Biochemist: The site on this cytidine deaminase, from an unclassified Haladaptatus, mixes an exposed strand edge and small hydrophobic patches with charged side chains. How does a minibinder cover the greasy parts without stranding polar groups away from water?

The target is: MNALIEAARDIQAAAHVPYSDYRVGAALETADGIVFTGCNLENANYSNSLHAEEVAIAEAVKNGHREFARIAVSSGRRDGVTPCGMCRQTLSEFCDKDLVVLCDEGDSVTEYTLGELLPNTITEGHLK

The starting binder, 78 residues long and our first baseline, is: SNIYEEIVEDLQKEYNVEVELVGAYETSDPDYIIVDLLLKAKDGSSESEVIILVDKSMSDEEIRKKFERAVKLFEENN

The two are predicted to dock like this:
């Protein structure tokens, strides 16, 4: 079992999910091996909800960490949850395409790179 | 006290940060320990919870350097 996945599982207890009861945790590891966690925070207007990955990134960046190696994502159902499209785009703002994304399947872990999850999205383009 | 408590005590003497060892737990990965630290500005203005994944093969000095990196960056940004 991956220890980063276990950290993503543990933070789920802090999730604010009164509407769905669907807890999600994320564990973001810096290039230096320091881990920041986040859990989802639901809003009655679901489009305003904060995702676990966003919370983890915000904490890391707020504390001066800018280089990341891996992120683990886990739901309370251990159902192989992946970052949603918005979270993939947010991750691409702070992380390279070689960021390792670990998704918790319960008895196993599925690994992607961020680049595999974003093959056809707008990336580091400039408007001139 | 254990090595994590010793490191935390040392780092509190060297940096202007409150460092609390929240816990250290075994994982289902037998090679790693999860260490949970709570970092606080001494004036109470900010705090951050950080996790250190400690490979059981790491030396005490390697562990200290990981903890120290987190504490130092917290001090610099808070």
């Amino acid at each position: 079992m991956n220890a980063l996945i276990e950290a993503a599982r543990d933070i789920q207890a802090a999730a604010h999910v009164p509407y769905s009861d669907y807890r999600v945790g994320a564990a973001l590891e810096t290039a230096d091996g320091i881990v920041f966690t986040g859990c989802n925070l639901e809003n009655a207007n679901y489009s305003n909800s904060l995702h676990a990955e966003e919370v983890a990134i915000a904490e890391a960046v707020k504390n001066g960490h800018r280089e990341f190696a891996r992120i683990a994502v886990s739901s309370g159902r251990r159902d192989g949850v992946t970052p949603c499209g918005m979270c993939r785009q947010t991750l691409s703002e702070f992380c390279d395409k070689d960021l390792v994304v670990l998704c918790d399947e319960g008895d196993s872990v599925t690994e992607y790179t961020l680049g595999e999850l974003l093959p056809n999205t707008i990336t580091e383009g400039h408007l001139k | 006290s254990n090595i994590y408590e010793e490191i935390v005590e040392d780092l509190q003497k060297e940096y202007n940060v409150e460092v609390e060892l929240v816990g250290a737990y075994e994982t289902s990965d037998p090679d790693y320990i999860i260490v949970d630290l709570l970092l606080k500005a001494k004036d109470g203005s900010s705090e951050s919870e950080v996790i250190i994944l400690v490979d059981k093969s790491m030396s005490d000095e390697e562990i200290r350097k990981k903890f120290e990196r987190a504490v130092k960056l917290f001090e610099e940004n808070n």

Structural biologist: It begins by pairing its third strand with that edge, with a loop and a helix making contacts alongside. Every structure and binding effect here comes from a prediction model, not a laboratory measurement.

Biochemist: Take the binder mutations T27->S, I51->T and L73->N. T27 rests on target A3, I51 packs against target V35 and pairs with its backbone, and L73 lies on target H65. Is this variant an upgrade?

Structural biologist: No, a predicted downgrade, with no reliable placement on the target. Making two hydrophobic contacts polar may be costly, but the three mutations can't be judged separately.

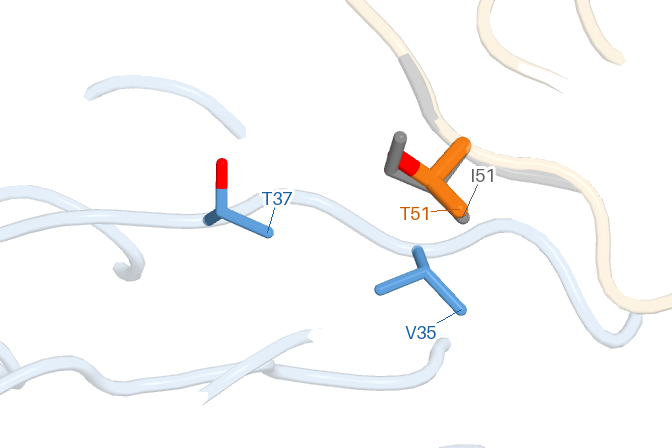
Binder I51->T near target V35 and T37, with the old side chain gray, the new one orange and target residues blue. The close-ups each come from a single predicted structure, whose polar contacts are dashed; some don't hold up in repeat predictions, and the text doesn't count them.

Biochemist: Next are S28->D, L53->I and K66->H. S28 touches target M1 and hydrogen-bonds to E6, L53 packs against target V35, and K66 grazes target D32, G33 and I34. A gain or a loss?

Structural biologist: A predicted loss, and the binding mode is uncertain. Aspartate might repel target E6, though this combination doesn't isolate a cause.

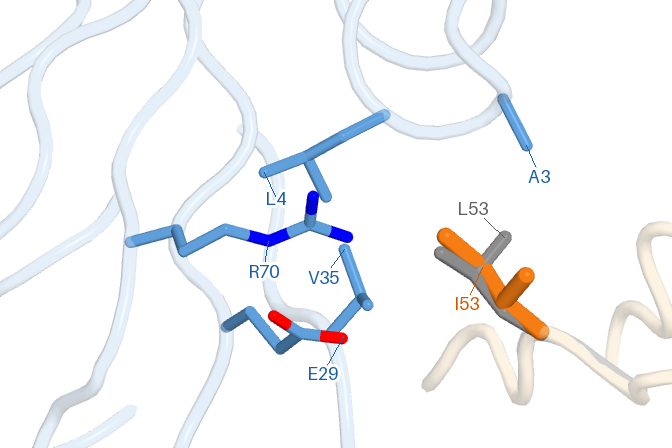
Binder L53->I with target A3, L4, E29, V35 and R70.

Biochemist: F74, on the binder's second helix, only brushes target N63. Would F74->K help or hurt?

Structural biologist: Hurt, and badly, in the prediction. No convincing complex emerges. So slight a contact doesn't explain that; perhaps the ring supports the binder's own fold.

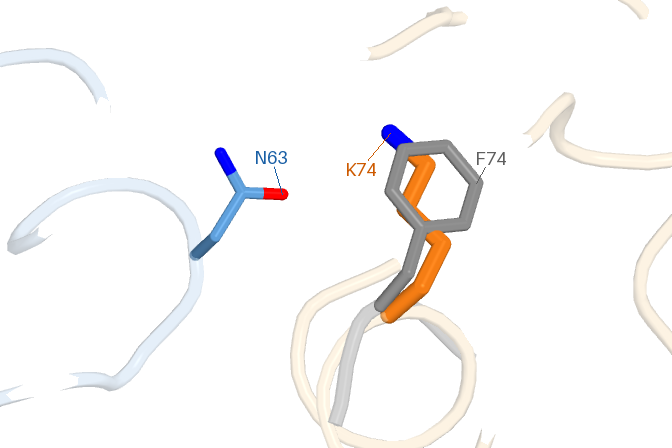
Binder F74->K beside target N63.

Biochemist: S48, on the third strand, hydrogen-bonds to target E59 and N63. Is the S48->Y variant worse at binding than the baseline?

Structural biologist: Yes, it is predicted to be worse, with no dependable pose. Tyrosine keeps a hydroxyl but holds it much farther out, on a ring that probably doesn't fit where serine does.

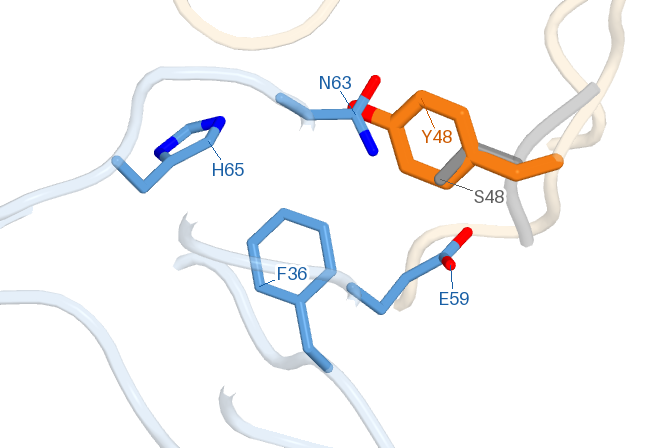
Binder S48->Y among target F36, E59, N63 and H65.

Biochemist: Back to L53, which sits against target V35. Does binding survive L53->F intact?

Structural biologist: No, predicted binding weakens, and the binder's position becomes unclear. Both side chains are hydrophobic, so the likely trouble is the size and flat shape of the ring.

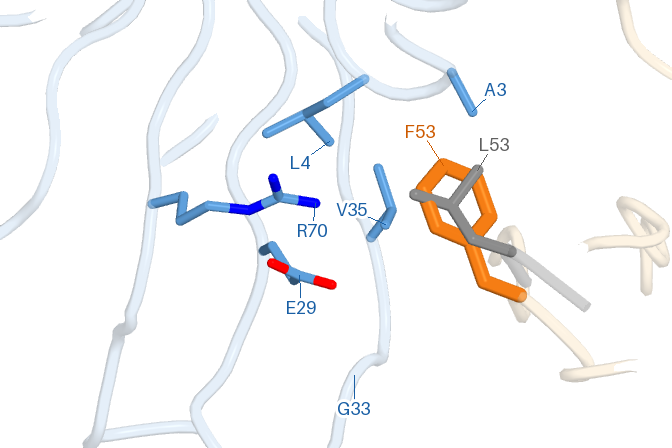
Binder L53->F with target A3, L4, E29, G33, V35 and R70.

Biochemist: Y25, on the first strand, has no steady contact with the target. Does Y25->R disrupt association?

Structural biologist: No, association is predicted to improve. The arginine forms salt bridges with target E6 and D10. These lie one helical turn apart, which seems to let one long, positive side chain serve both. This variant becomes the baseline.

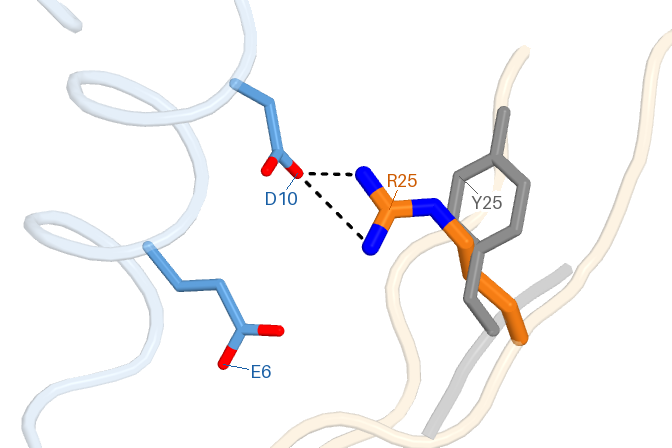
Binder Y25->R with target E6 and D10.

Biochemist: K66, on the second helix, just skims target D32, G33 and I34. Is K66->W an upgrade?

Structural biologist: No, it's computed to be a downgrade. Tryptophan does pack against target D32 and G33, and binder L53 gains a backbone hydrogen bond to G33. But binder S48 loses its bond to target E59, while binder V50 and L53 come away from target F36 and V35. The bulky ring apparently buys local contact by shifting the third strand.

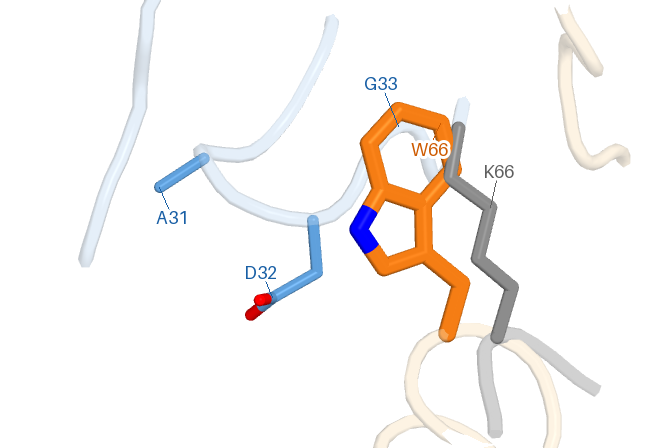
Binder K66->W near target A31, D32 and G33.

Biochemist: Now R25->F, Y32->L and E47->Q. R25 bridges target E6 and D10, Y32 leans on target A3, and E47 is at the fringe of target E59 and K62. Would binding gain or lose?

Structural biologist: The model predicts a large loss and can't settle on a pose. Phenylalanine cannot make those salt bridges, which is a plausible cause, but the other two mutations may contribute.

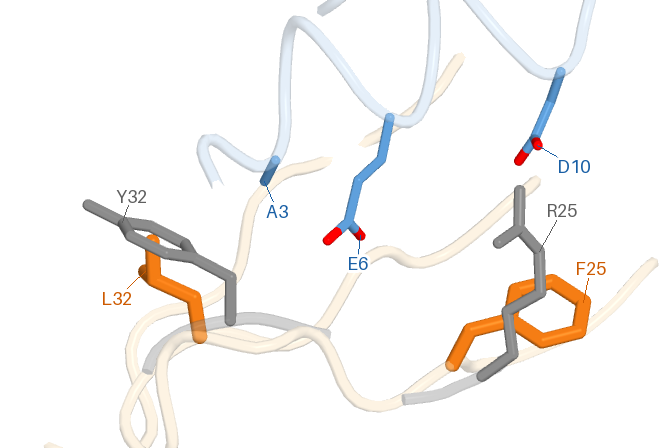
Binder R25->F and Y32->L with target A3, E6 and D10.

Biochemist: I51 meets target V35 through both backbone and side chain. Would I51->R help or hurt the interaction?

Structural biologist: It is expected to hurt severely, leaving no trustworthy arrangement. Isoleucine's branched side chain favors strands and can shield backbone hydrogen bonds from water. Arginine probably gives up that snug hydrophobic fit while bringing a charge to the seam.

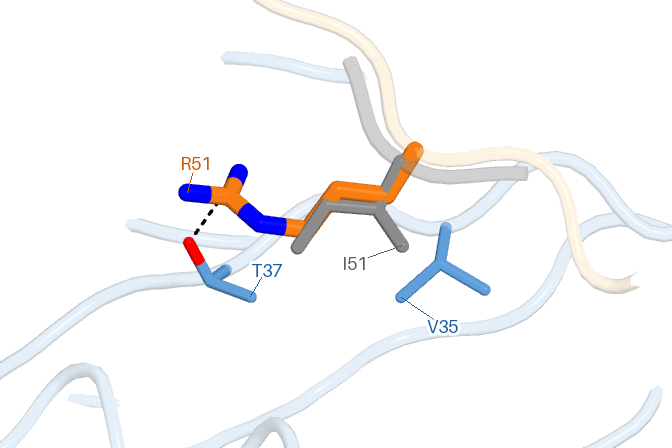
Binder I51->R beside target V35 and T37.

Biochemist: Consider S28->D, I51->N and N77->S. S28 contacts target M1 and E6, I51 pairs with target V35, and N77 rests against target N63. Is this variant worse than the baseline?

Structural biologist: Yes, far worse by prediction, with no well-defined complex. Every variant that makes I51 more polar has lost, as have both containing D28. Either could matter here, and so could shortening N77.

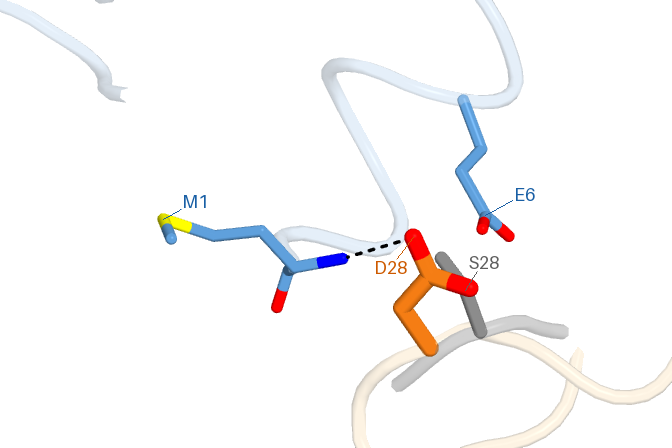
Binder S28->D near target M1 and E6.

Biochemist: In the current baseline, the loop residue T27 packs against target E6. Does binding survive T27->S on its own?

Structural biologist: Yes, and it improves in the model. Serine hydrogen-bonds to target E6, binder D29 gains a backbone bond with target M1, and binder V50 picks up target I34. Dropping the methyl group may let the loop settle closer. We keep this mutation, even though it was part of the first losing variant.

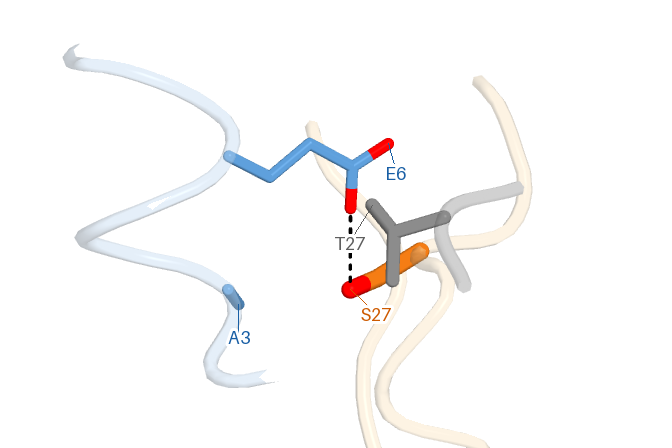
Binder T27->S with target A3 and E6.

Biochemist: Its neighbor S28 touches target M1 and bonds to E6 through both side chain and backbone. Does S28->R disrupt association?

Structural biologist: No, predicted association is about the same. Arginine keeps the backbone bond and packs against target M1 and E6, but loses the side-chain bond and approaches the like charges of target R9 and R78. Those effects may roughly cancel. The baseline stays as it is.

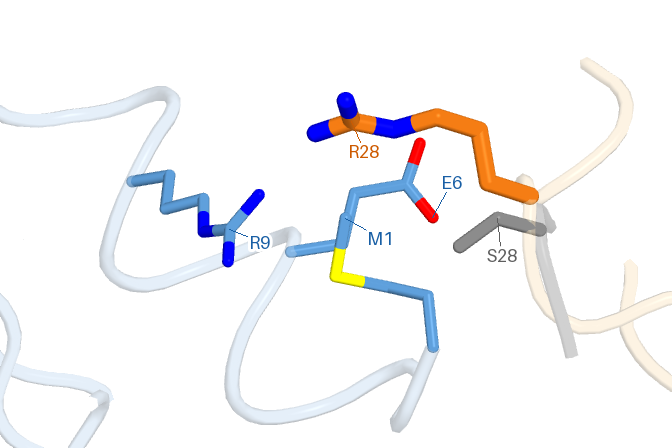
Binder S28->R with target M1, E6 and R9.

Biochemist: Suppose S28->R comes with E49->R and K66->I. S28 has those same contacts, E49 hardly reaches target F36 and E59, and K66 grazes target D32, G33 and I34. Is that an upgrade?

Structural biologist: Yes, a predicted upgrade, and all three enter the baseline. R28 again packs against target M1 and E6, holds the backbone bond and sits near R9. R49 and I66 remain marginal contacts, and binder D29 loses its backbone bond to target M1, so the contacts don't explain the gain. Since S28->R alone changes little, one or both companions probably matter. R49 might suit the negative charge of target E59.

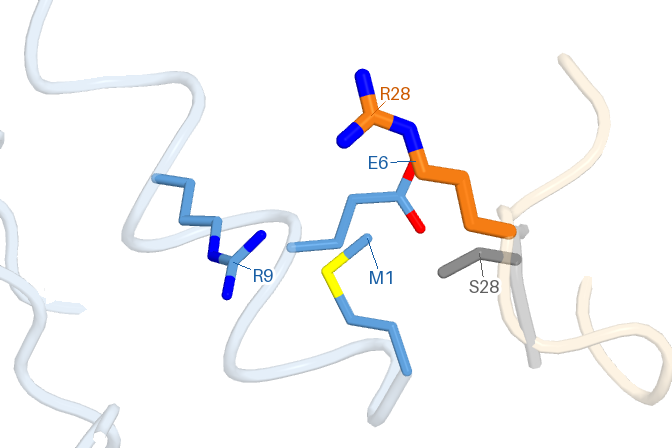
Binder S28->R, in the triple variant, with target M1, E6 and R9.

Biochemist: L53 now packs against target A3, L4 and V35. Would L53->I alone be a gain or a loss?

Structural biologist: Neither one, the prediction says. Isoleucine keeps all three contacts, although binder D29 and Y32 lose touch with target A3. The patch seems to accept either aliphatic side chain of this size. Leucine stays.

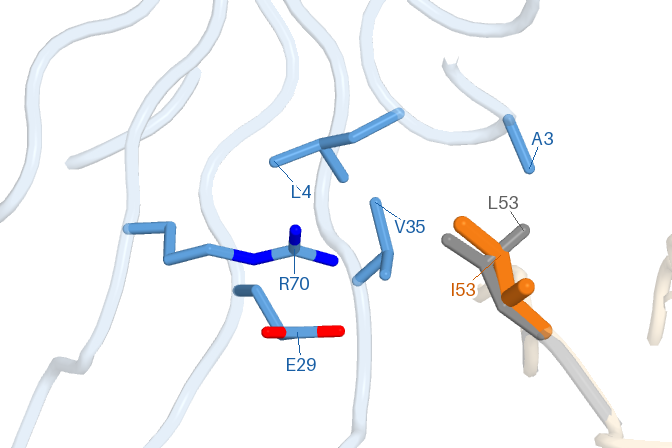
Binder L53->I with target A3, L4, E29, V35 and R70.

Biochemist: And would L53->R, replacing the leucine on that same patch, help or hurt?

Structural biologist: Hurt, by a wide computed margin, and no credible pose is found. A charged group is likely hard to accommodate against target A3, L4 and V35, where it would shed water with little compensation.

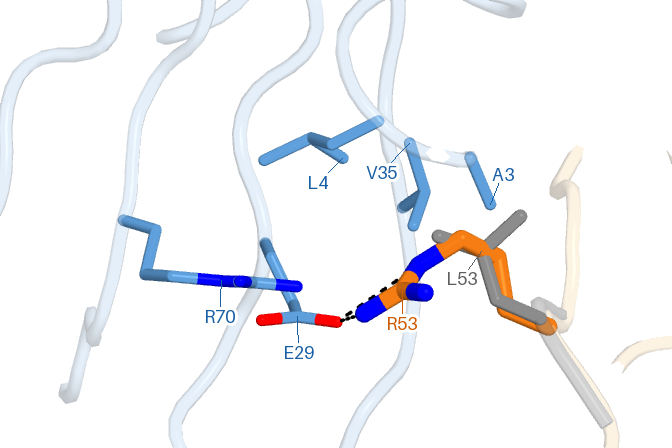
Binder L53->R with target A3, L4, E29, V35 and R70.

Biochemist: Take R28->Y, I52->L and F74->Y. R28 contacts target M1 and E6 close to R9, while I52 and F74 only brush target G33 and N63, respectively. Is this variant worse than the baseline?

Structural biologist: Yes, it is predicted to be much worse. Yet Y28 keeps the packing and backbone bond without the charge repulsion, L52 gains packing against target I34, and Y74 still skims target N63. The contacts don't account for the drop. Both variants that alter F74 fare very poorly, which hints at a structural role without establishing one.

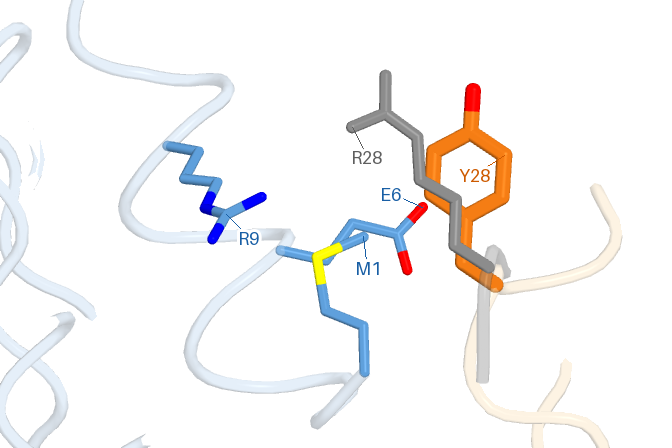
Binder R28->Y with target M1, E6 and R9.

Biochemist: Which design comes out best overall?

Structural biologist: The one carrying Y25->R, T27->S, S28->R, E49->R and K66->I. Its predicted binding is far better than the starting design's, and its interface is modelled with confidence.

Its sequence is: SNIYEEIVEDLQKEYNVEVELVGARESRDPDYIIVDLLLKAKDGSSESRVIILVDKSMSDEEIRKIFERAVKLFEENN

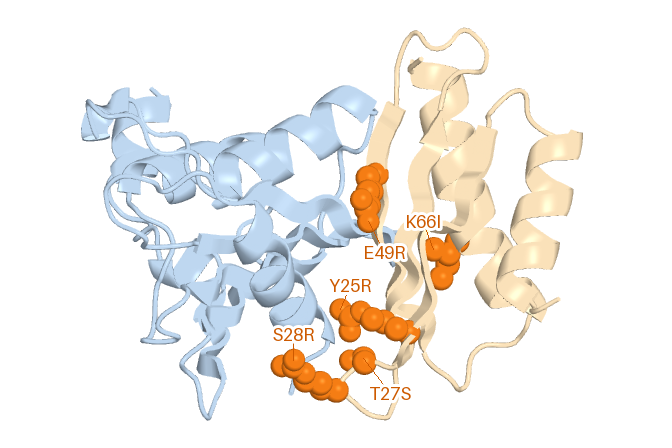
The whole final complex, with the target pale blue, the binder pale orange and the side chains that differ from the start as orange spheres.

Biochemist: So what does this target want from a binder?

Structural biologist: The predictions favor a paired strand with well-fitted hydrophobic side chains: binder I51 against target V35, V50 over target I34 and F36, and leucine or isoleucine at 53 against target A3, L4 and V35. At the strand's other end, they favor a small polar residue, S48, bonding to target E59.

On the target's first helix, they favor a positive side chain at binder 25 for E6 and D10, and serine at binder 27 for E6. Binder 28 takes serine or arginine, both keeping a backbone bond to target E6. The binder's second helix adds R69 paired with target D32, A70 on target I34, L73 on target H65, and N77 and N78 bonding to target N63, though none of these is varied alone.

The predictions argue against arginine at binder 51 or 53, large rings at 48, 53 or 66, and lysine in place of F74, however little that residue touches the target.